Client: The target is a GntR C-terminal domain-containing protein from Actinomycetes, with this sequence: MRGALERLAAELALPRLAGDVSRLEEHTEGMRRAAAAEDVDAQARHGVAFHREIVRAAGNAFLITNWESLAVELWTHLSLTRVRTGLHENARDHEPIIEAFRRRDPDVGRLLQLHILGYAHEPIGAS

The starting minibinder is: SEEEYHESGLQVKAYFEKNGFEKEYEFVKKLIKYSREIVKNGEDISEEEFEKMMHEKMREVLKDYEESLANQ

Co-folded model of the target and the binder:
């Protein structure tokens, strides 16, 4: 569900974010700092904020309302602690999305969806 | 507002239909239908109350979606 919502959100946000990725970069930099400090809570907050920027930039009330109800912060925190994804690797995995926005890649939505799928492919176990 | 939510939802519904996201399409349909029923069944509600009701409905419908994936 989250991946499909954010795929559309990225496609709608592309004109706006392609002109200025600085907010996305702020959050990836925050994720890198959190990785250096081994601060899972801080990395979860920046990771969630990265995705929230995309959804807000889409300008669609349905997307933002339903996205905020998905408990993405809790889910992100659990994924970082249970799957033991390296915090530096998690921060780096966001750079291709920024580059897709910067180059106005029409495939940015699919790339974001795949990023989300890979991030949560084993959410709390193979439920 | 409810009108803004509804119009935005129609755009999402069309996108999921076009791209073949069948389960996500059904999810959007249920939320749009429910948002309409809130208007039919009530007087003016605050934007905060509307969002709270949609959050609760979203969690209900999301549970059904997750169960349908688990049947794979």
């Amino acid at each position: 569900m989250r991946g499909a919502l954010e795929r559309l959100a990225a496609e709608l946000a592309l004109p706006r974010l392609a002109g200025d990725v600085s907010r996305l970069e702020e959050h990836t930099e925050g994720m890198r700092r959190a990785a250096a400090a081994e601060d899972v809570d801080a990395q979860a907050r920046h990771g969630v904020a990265f995705h929230r920027e995309i959804v807000r930039a889409a300008g669609n009330a349905f997307l933002i309302t339903n996205w905020e109800s998905l408990a993405v912060e809790l889910w992100t925190h659990l994924s970082l602690t249970r799957v033991r994804t390296g915090l530096h690797e998690n921060a780096r995995d966001h750079e291709p999305i920024i580059e897709a926005f910067r180059r106005r890649d029409p495939d940015v939505g699919r790339l974001l969806q795949l990023h989300i799928l890979g991030y949560a492919h084993e959410p709390i176990g193979a439920s | 507002s409810e009108e803004e939510y509804h119009e935005s939802g129609l755009q999402v519904k069309a996108y999921f239909e076009k791209n073949g996201f069948e389960k996500e399409y059904e999810f959007v349909k249920k939320l749009i239908k429910y948002s309409r029923e809130i208007v039919k069944n009530g007087e003016d509600i605050s934007e905060e109350e509307f969002e709270k009701m949609m959050h609760e409905k979203m969690r209900e419908v999301l549970k059904d979606y997750e169960e349908s994936l688990a049947n794979q």

Consultant: All the structures and effects here are computed predictions about the binding interface, not measurements.

Client: What does V12L do? The binder's V12, in helix 1, sits against the target's L8, F62 and L63.

Consultant: Predicted binding is greatly reduced, so the starting sequence remains the working design. The mutant has no reliable placement on the target. Leucine is hydrophobic too, but its longer reach may overfill the space between those side chains.

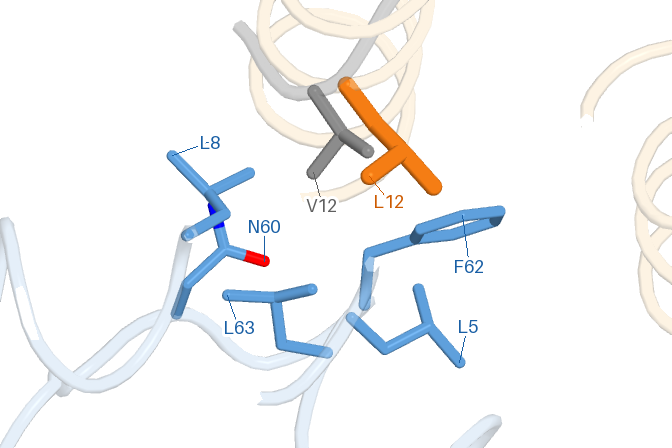
V12L near target L5, L8, N60, F62 and L63, with the old side chain gray, the new one orange and target residues blue. Throughout, dashed lines are the polar contacts of just the one model drawn; the text goes by what most predictions agree on, which may be fewer bonds.

Client: And Y5R? The binder's Y5, also in helix 1, lies against target F62 and T65 and hydrogen-bonds to N66.

Consultant: The modelled interface deteriorates sharply, with no dependable binding position, and Y5 stays. Arginine can donate hydrogen bonds, but its flexible, charged chain is probably a poor substitute for a ring beside the target's F62.

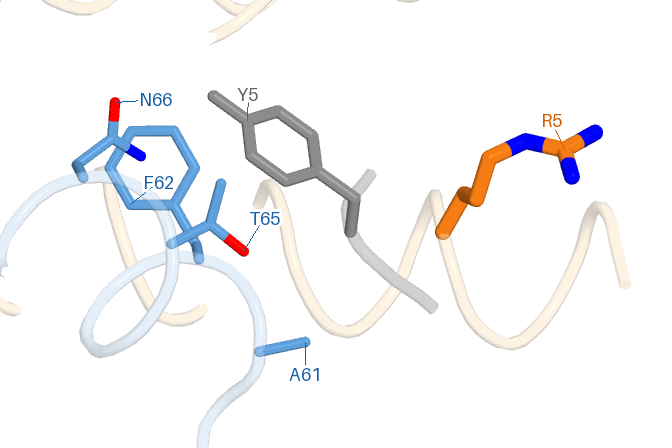
Y5R, overlaid on the earlier design's pose, with target A61, F62, T65 and N66.

Client: What about V12T, at the valine touching target L8, F62 and L63?

Consultant: It is predicted to diminish binding greatly, and is dropped. The mutant's placement is uncertain. Threonine has nearly valine's shape, so the likely cost is putting a hydroxyl among hydrophobic side chains.

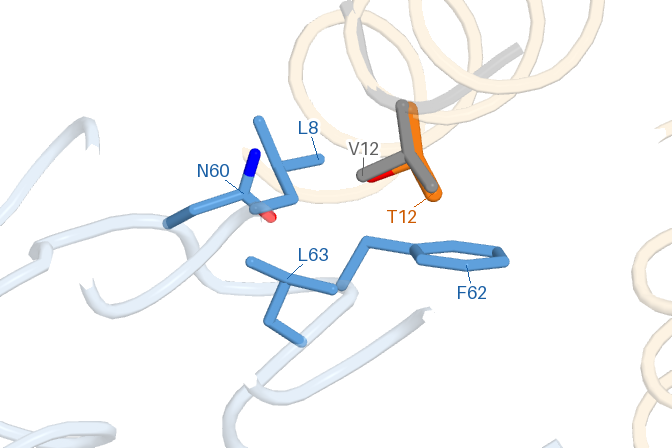
V12T beside target L8, N60, F62 and L63.

Client: Suppose Y15N and Y65R come together. The binder's Y15, in helix 1, hydrogen-bonds to target R7 and E11 and rests against L8 and E11. Its Y65, in helix 3, only grazes target M1.

Consultant: Predicted binding falls steeply, so neither is kept. No trustworthy complex emerges. Asparagine may be too short to reach tyrosine's partners, but the two mutations' effects cannot be separated.

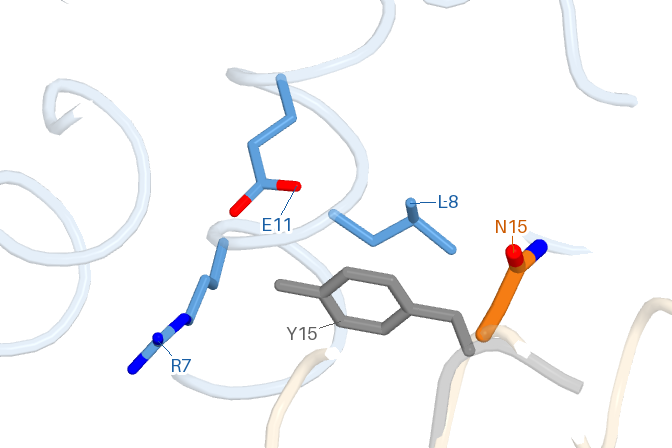
Y15N, superimposed on the earlier design's pose, with target R7, L8 and E11.

Client: How does Y5W fare, replacing the tyrosine that meets target F62, T65 and N66?

Consultant: Predicted binding is reduced, though less than with arginine, and tyrosine stays. The binding position is again unreliable. An aromatic ring may help, but tryptophan is bulkier and lacks tyrosine's hydroxyl.

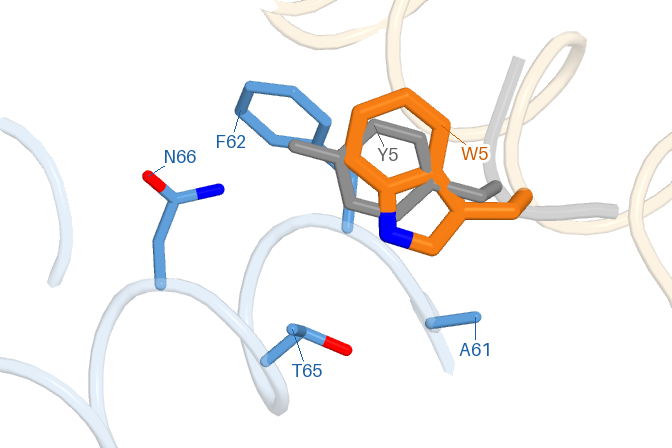
W5 of the Y5W mutant, with target A61, F62, T65 and N66.

Client: What happens with S8D? The binder's S8, in helix 1, touches target N60, A61 and F62, with backbone-mediated hydrogen bonds to N60 and A61.

Consultant: Predicted binding is improved, and S8D enters the working design. D8 keeps both hydrogen bonds and rests against N60, though no longer against A61 or F62. The target's A61 begins a helix, where exposed backbone NH groups welcome a negative charge, so aspartate plausibly makes a better cap than serine.

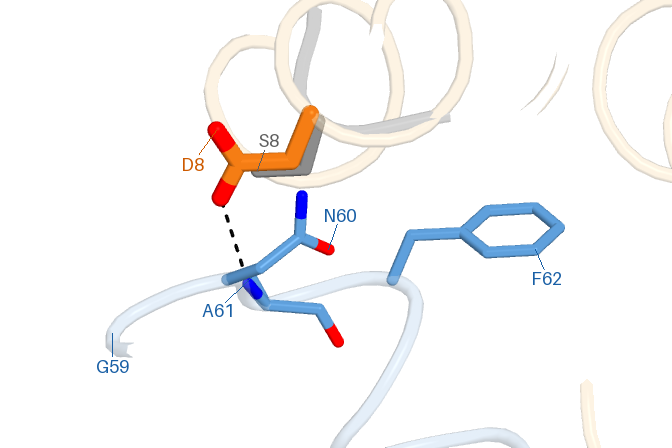
S8D alongside target G59, N60, A61 and F62.

Client: With D8 in place, what does Y5R do? The binder's Y5 still touches target F62 and T65 and bonds to N66.

Consultant: Once more the modelled interface deteriorates severely, and the mutation is discarded. No credible placement appears, suggesting that D8 cannot make up for losing the tyrosine.

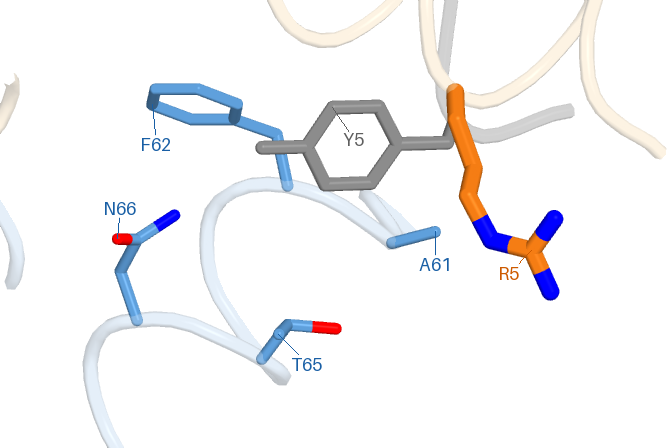
Y5R next to target A61, F62, T65 and N66.

Client: And G9W? The binder's G9, in helix 1, just brushes target F62.

Consultant: This is predicted to diminish binding drastically, so glycine stays. The mutant finds no convincing position. Glycine probably leaves room for the target's F62 to approach the helix, room that tryptophan would fill.

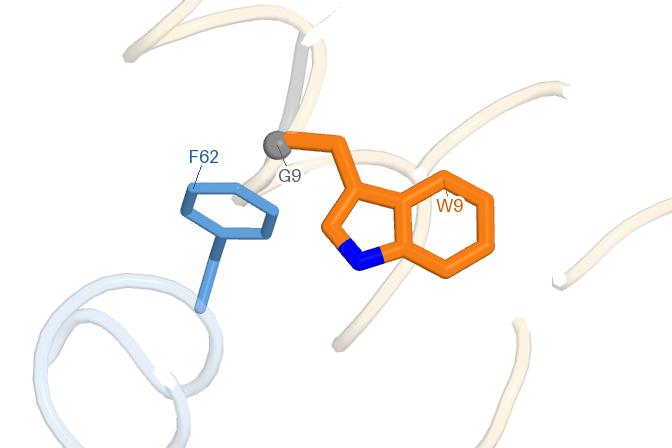
G9W and the target's F62.

Client: What about F16M with E24W? The binder's F16, in helix 1, contacts target A4 and L5, and its E24, in helix 2, contacts M1 and A4.

Consultant: Predicted binding is much reduced, and both are left behind. The complex cannot be modelled with confidence. Losing a rigid ring or crowding the target's A4 with tryptophan could each be responsible.

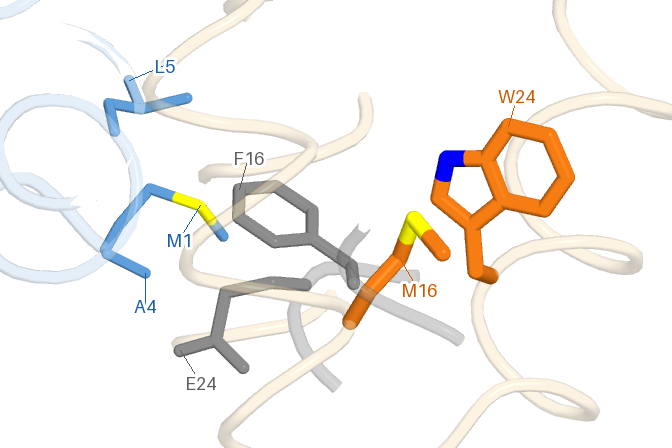
F16M and E24W, laid over the earlier design's pose, with target M1, A4 and L5.

Client: How about V12I, at the binder's contact with target L8, F62 and L63?

Consultant: The modelled interface deteriorates badly, leaving no secure placement, and valine stays. Isoleucine keeps valine's branching and adds just one carbon. Together with leucine and threonine, it suggests a site demanding both small size and nonpolar character.

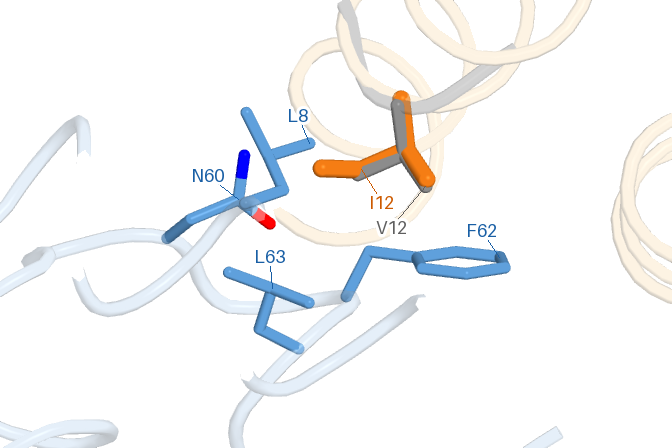
V12I among target L8, N60, F62 and L63.

Client: What does H55F do? In the working design, the binder's H55, in helix 3, touches and hydrogen-bonds to target S69.

Consultant: It is predicted to diminish binding, so histidine is retained. F55 still touches S69 but cannot form the hydrogen bond. The binder's L62 and Y65 gain contact with target L70 and M1 respectively, which apparently does not compensate.

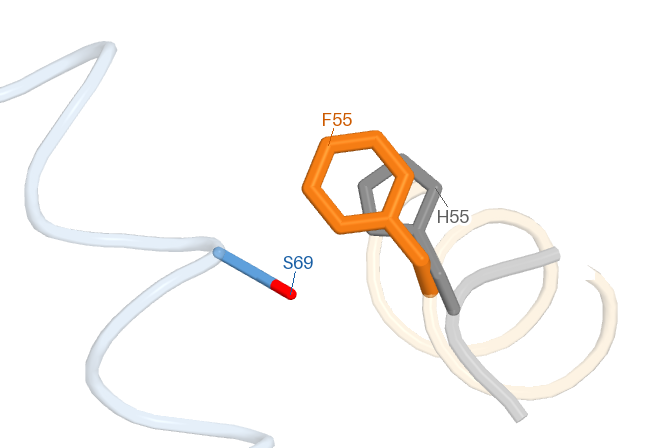
H55F beside the target's S69.

Client: And Y15N paired with L62A? The binder's Y15 bonds to target R7 and E11 and touches L8, while its L62, in helix 3, now only skims target L70.

Consultant: Predicted binding is heavily reduced, and the working design stands. The mutant has no dependable position. Both pairs containing Y15N fare alike, which casts suspicion on losing that tyrosine, although Y15N never appears alone.

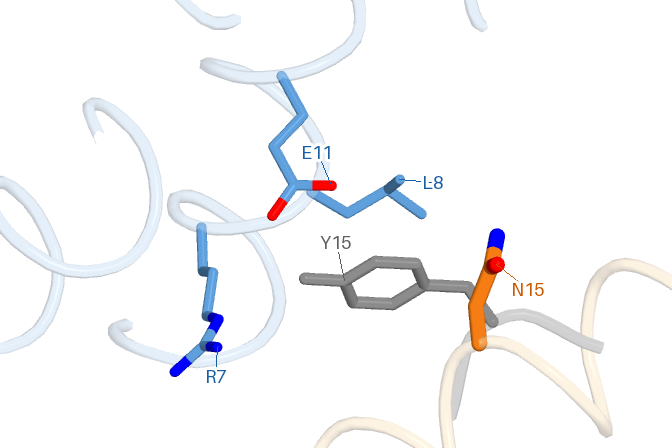
Y15N, placed on the earlier design's pose, near target R7, L8 and E11.

Client: What of D8L with M58T? The binder's D8 hydrogen-bonds with target N60 and A61, and its M58, in helix 3, lies against target N66, S69 and L70.

Consultant: The modelled interface deteriorates greatly, so neither goes forward. No reliable arrangement emerges. Leucine cannot cap a helix with its side chain, and threonine lacks methionine's reach, so either or both could be at fault.

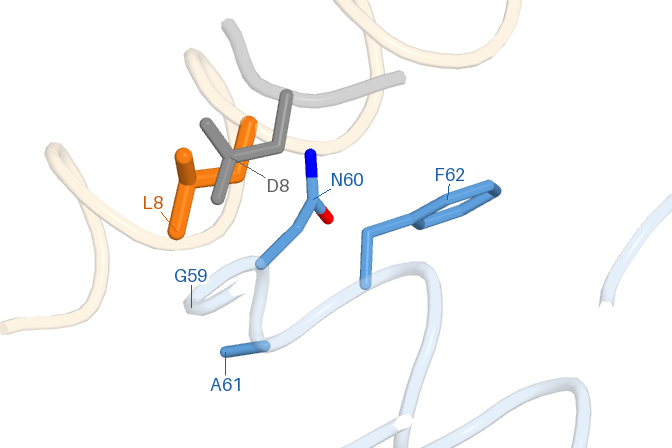
D8L with target G59, N60, A61 and F62.

Client: How do H6Y and K18E fare together? Both are in the binder's helix 1, and neither old residue touches the target consistently.

Consultant: The pair is predicted to boost binding, and both join the working design. Neither new residue makes lasting contact either, though the binder's Y65 now rests against target M1. The contacts do not really explain the gain, and neither mutation can be credited alone.

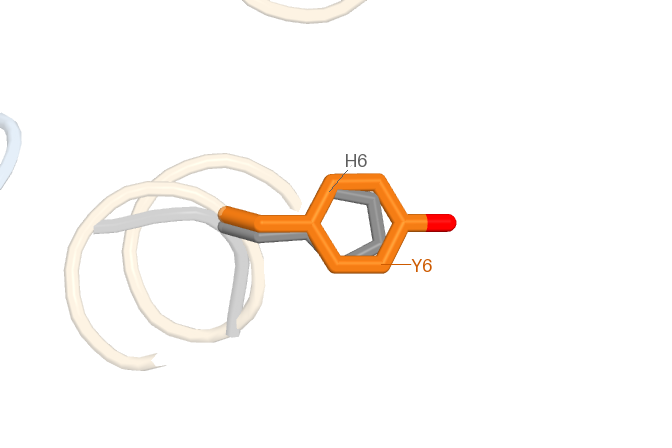
H6Y, with no target residue near enough to be drawn.

Client: What about F16I, at the binder's ring that lies against target A4 and L5?

Consultant: Predicted binding drops sharply, and F16 stays. I16 only grazes A4, and the binder shifts. Its Y5, Y15 and F21 gain packing against target A61, R7 and A4 respectively, but its V28 and L31 lose target F62, and its H55 loses S69. The broad ring probably helps seat the whole binder, consistent with the earlier pair containing F16M.

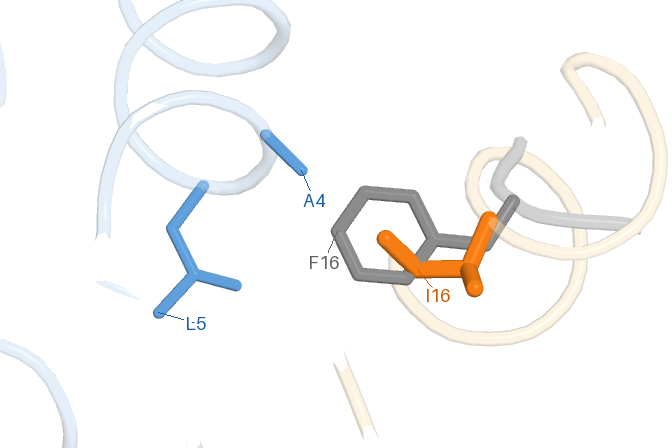
F16I near target A4 and L5.

Client: And L31M? The binder's L31, in helix 2, touches target F62.

Consultant: Predicted binding is improved, and the working design takes up L31M. M31 keeps that contact, while the binder's F27 gains target F62 and N66, and its I32 also reaches F62. Flexible, unbranched methionine may let helix 2 settle more closely around the target's ring.

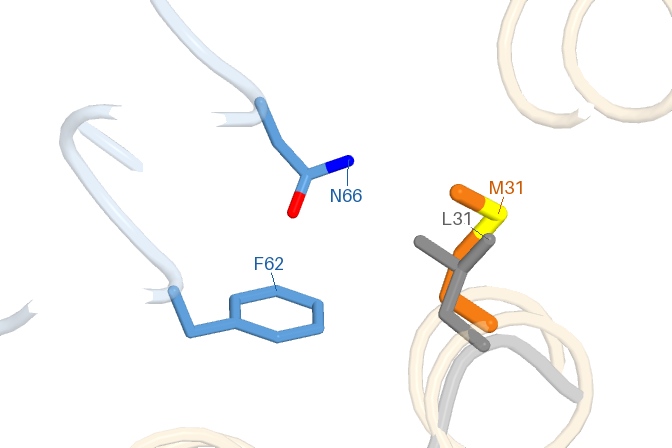
L31M with target F62 and N66.

Client: Which design is best overall?

Consultant: The one carrying H6Y, S8D, K18E and L31M. Its predicted binding is greatly improved over the start, and its interface is modelled with confidence. Its sequence is: SEEEYYEDGLQVKAYFEENGFEKEYEFVKKMIKYSREIVKNGEDISEEEFEKMMHEKMREVLKDYEESLANQ

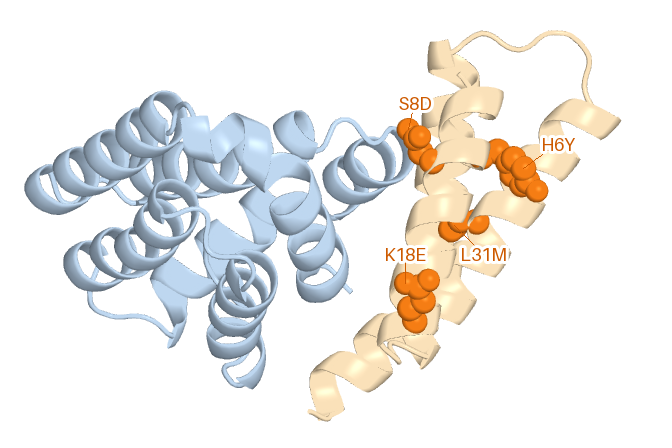
The whole final complex, with the target pale blue, the binder pale orange and side chains that differ from the start as orange spheres.

Client: What does this target want from a binder?

Consultant: The predictions favor a close hydrophobic fit around the target's F62, with polar anchors nearby. On binder helix 1, that means valine at 12, tyrosine at 5 to meet target F62 and bond to N66, and phenylalanine at 16 against target A4 and L5. Aspartate is preferred at 8, where the target helix begins at A61, and glycine at 9 seems to leave necessary room. Tyrosine at 15 appears to suit target R7 and E11, though that evidence comes from paired mutations.

On binder helix 2, they favor methionine at 31, joining F27, V28 and I32 around the target's F62. On helix 3, they prefer histidine at 55, able to hydrogen-bond to target S69.

They argue against extra bulk at binder positions 9 and 12, a polar group at 12, arginine or tryptophan at 5, isoleucine at 16, and trading the hydrogen bond at 55 for a purely hydrophobic ring.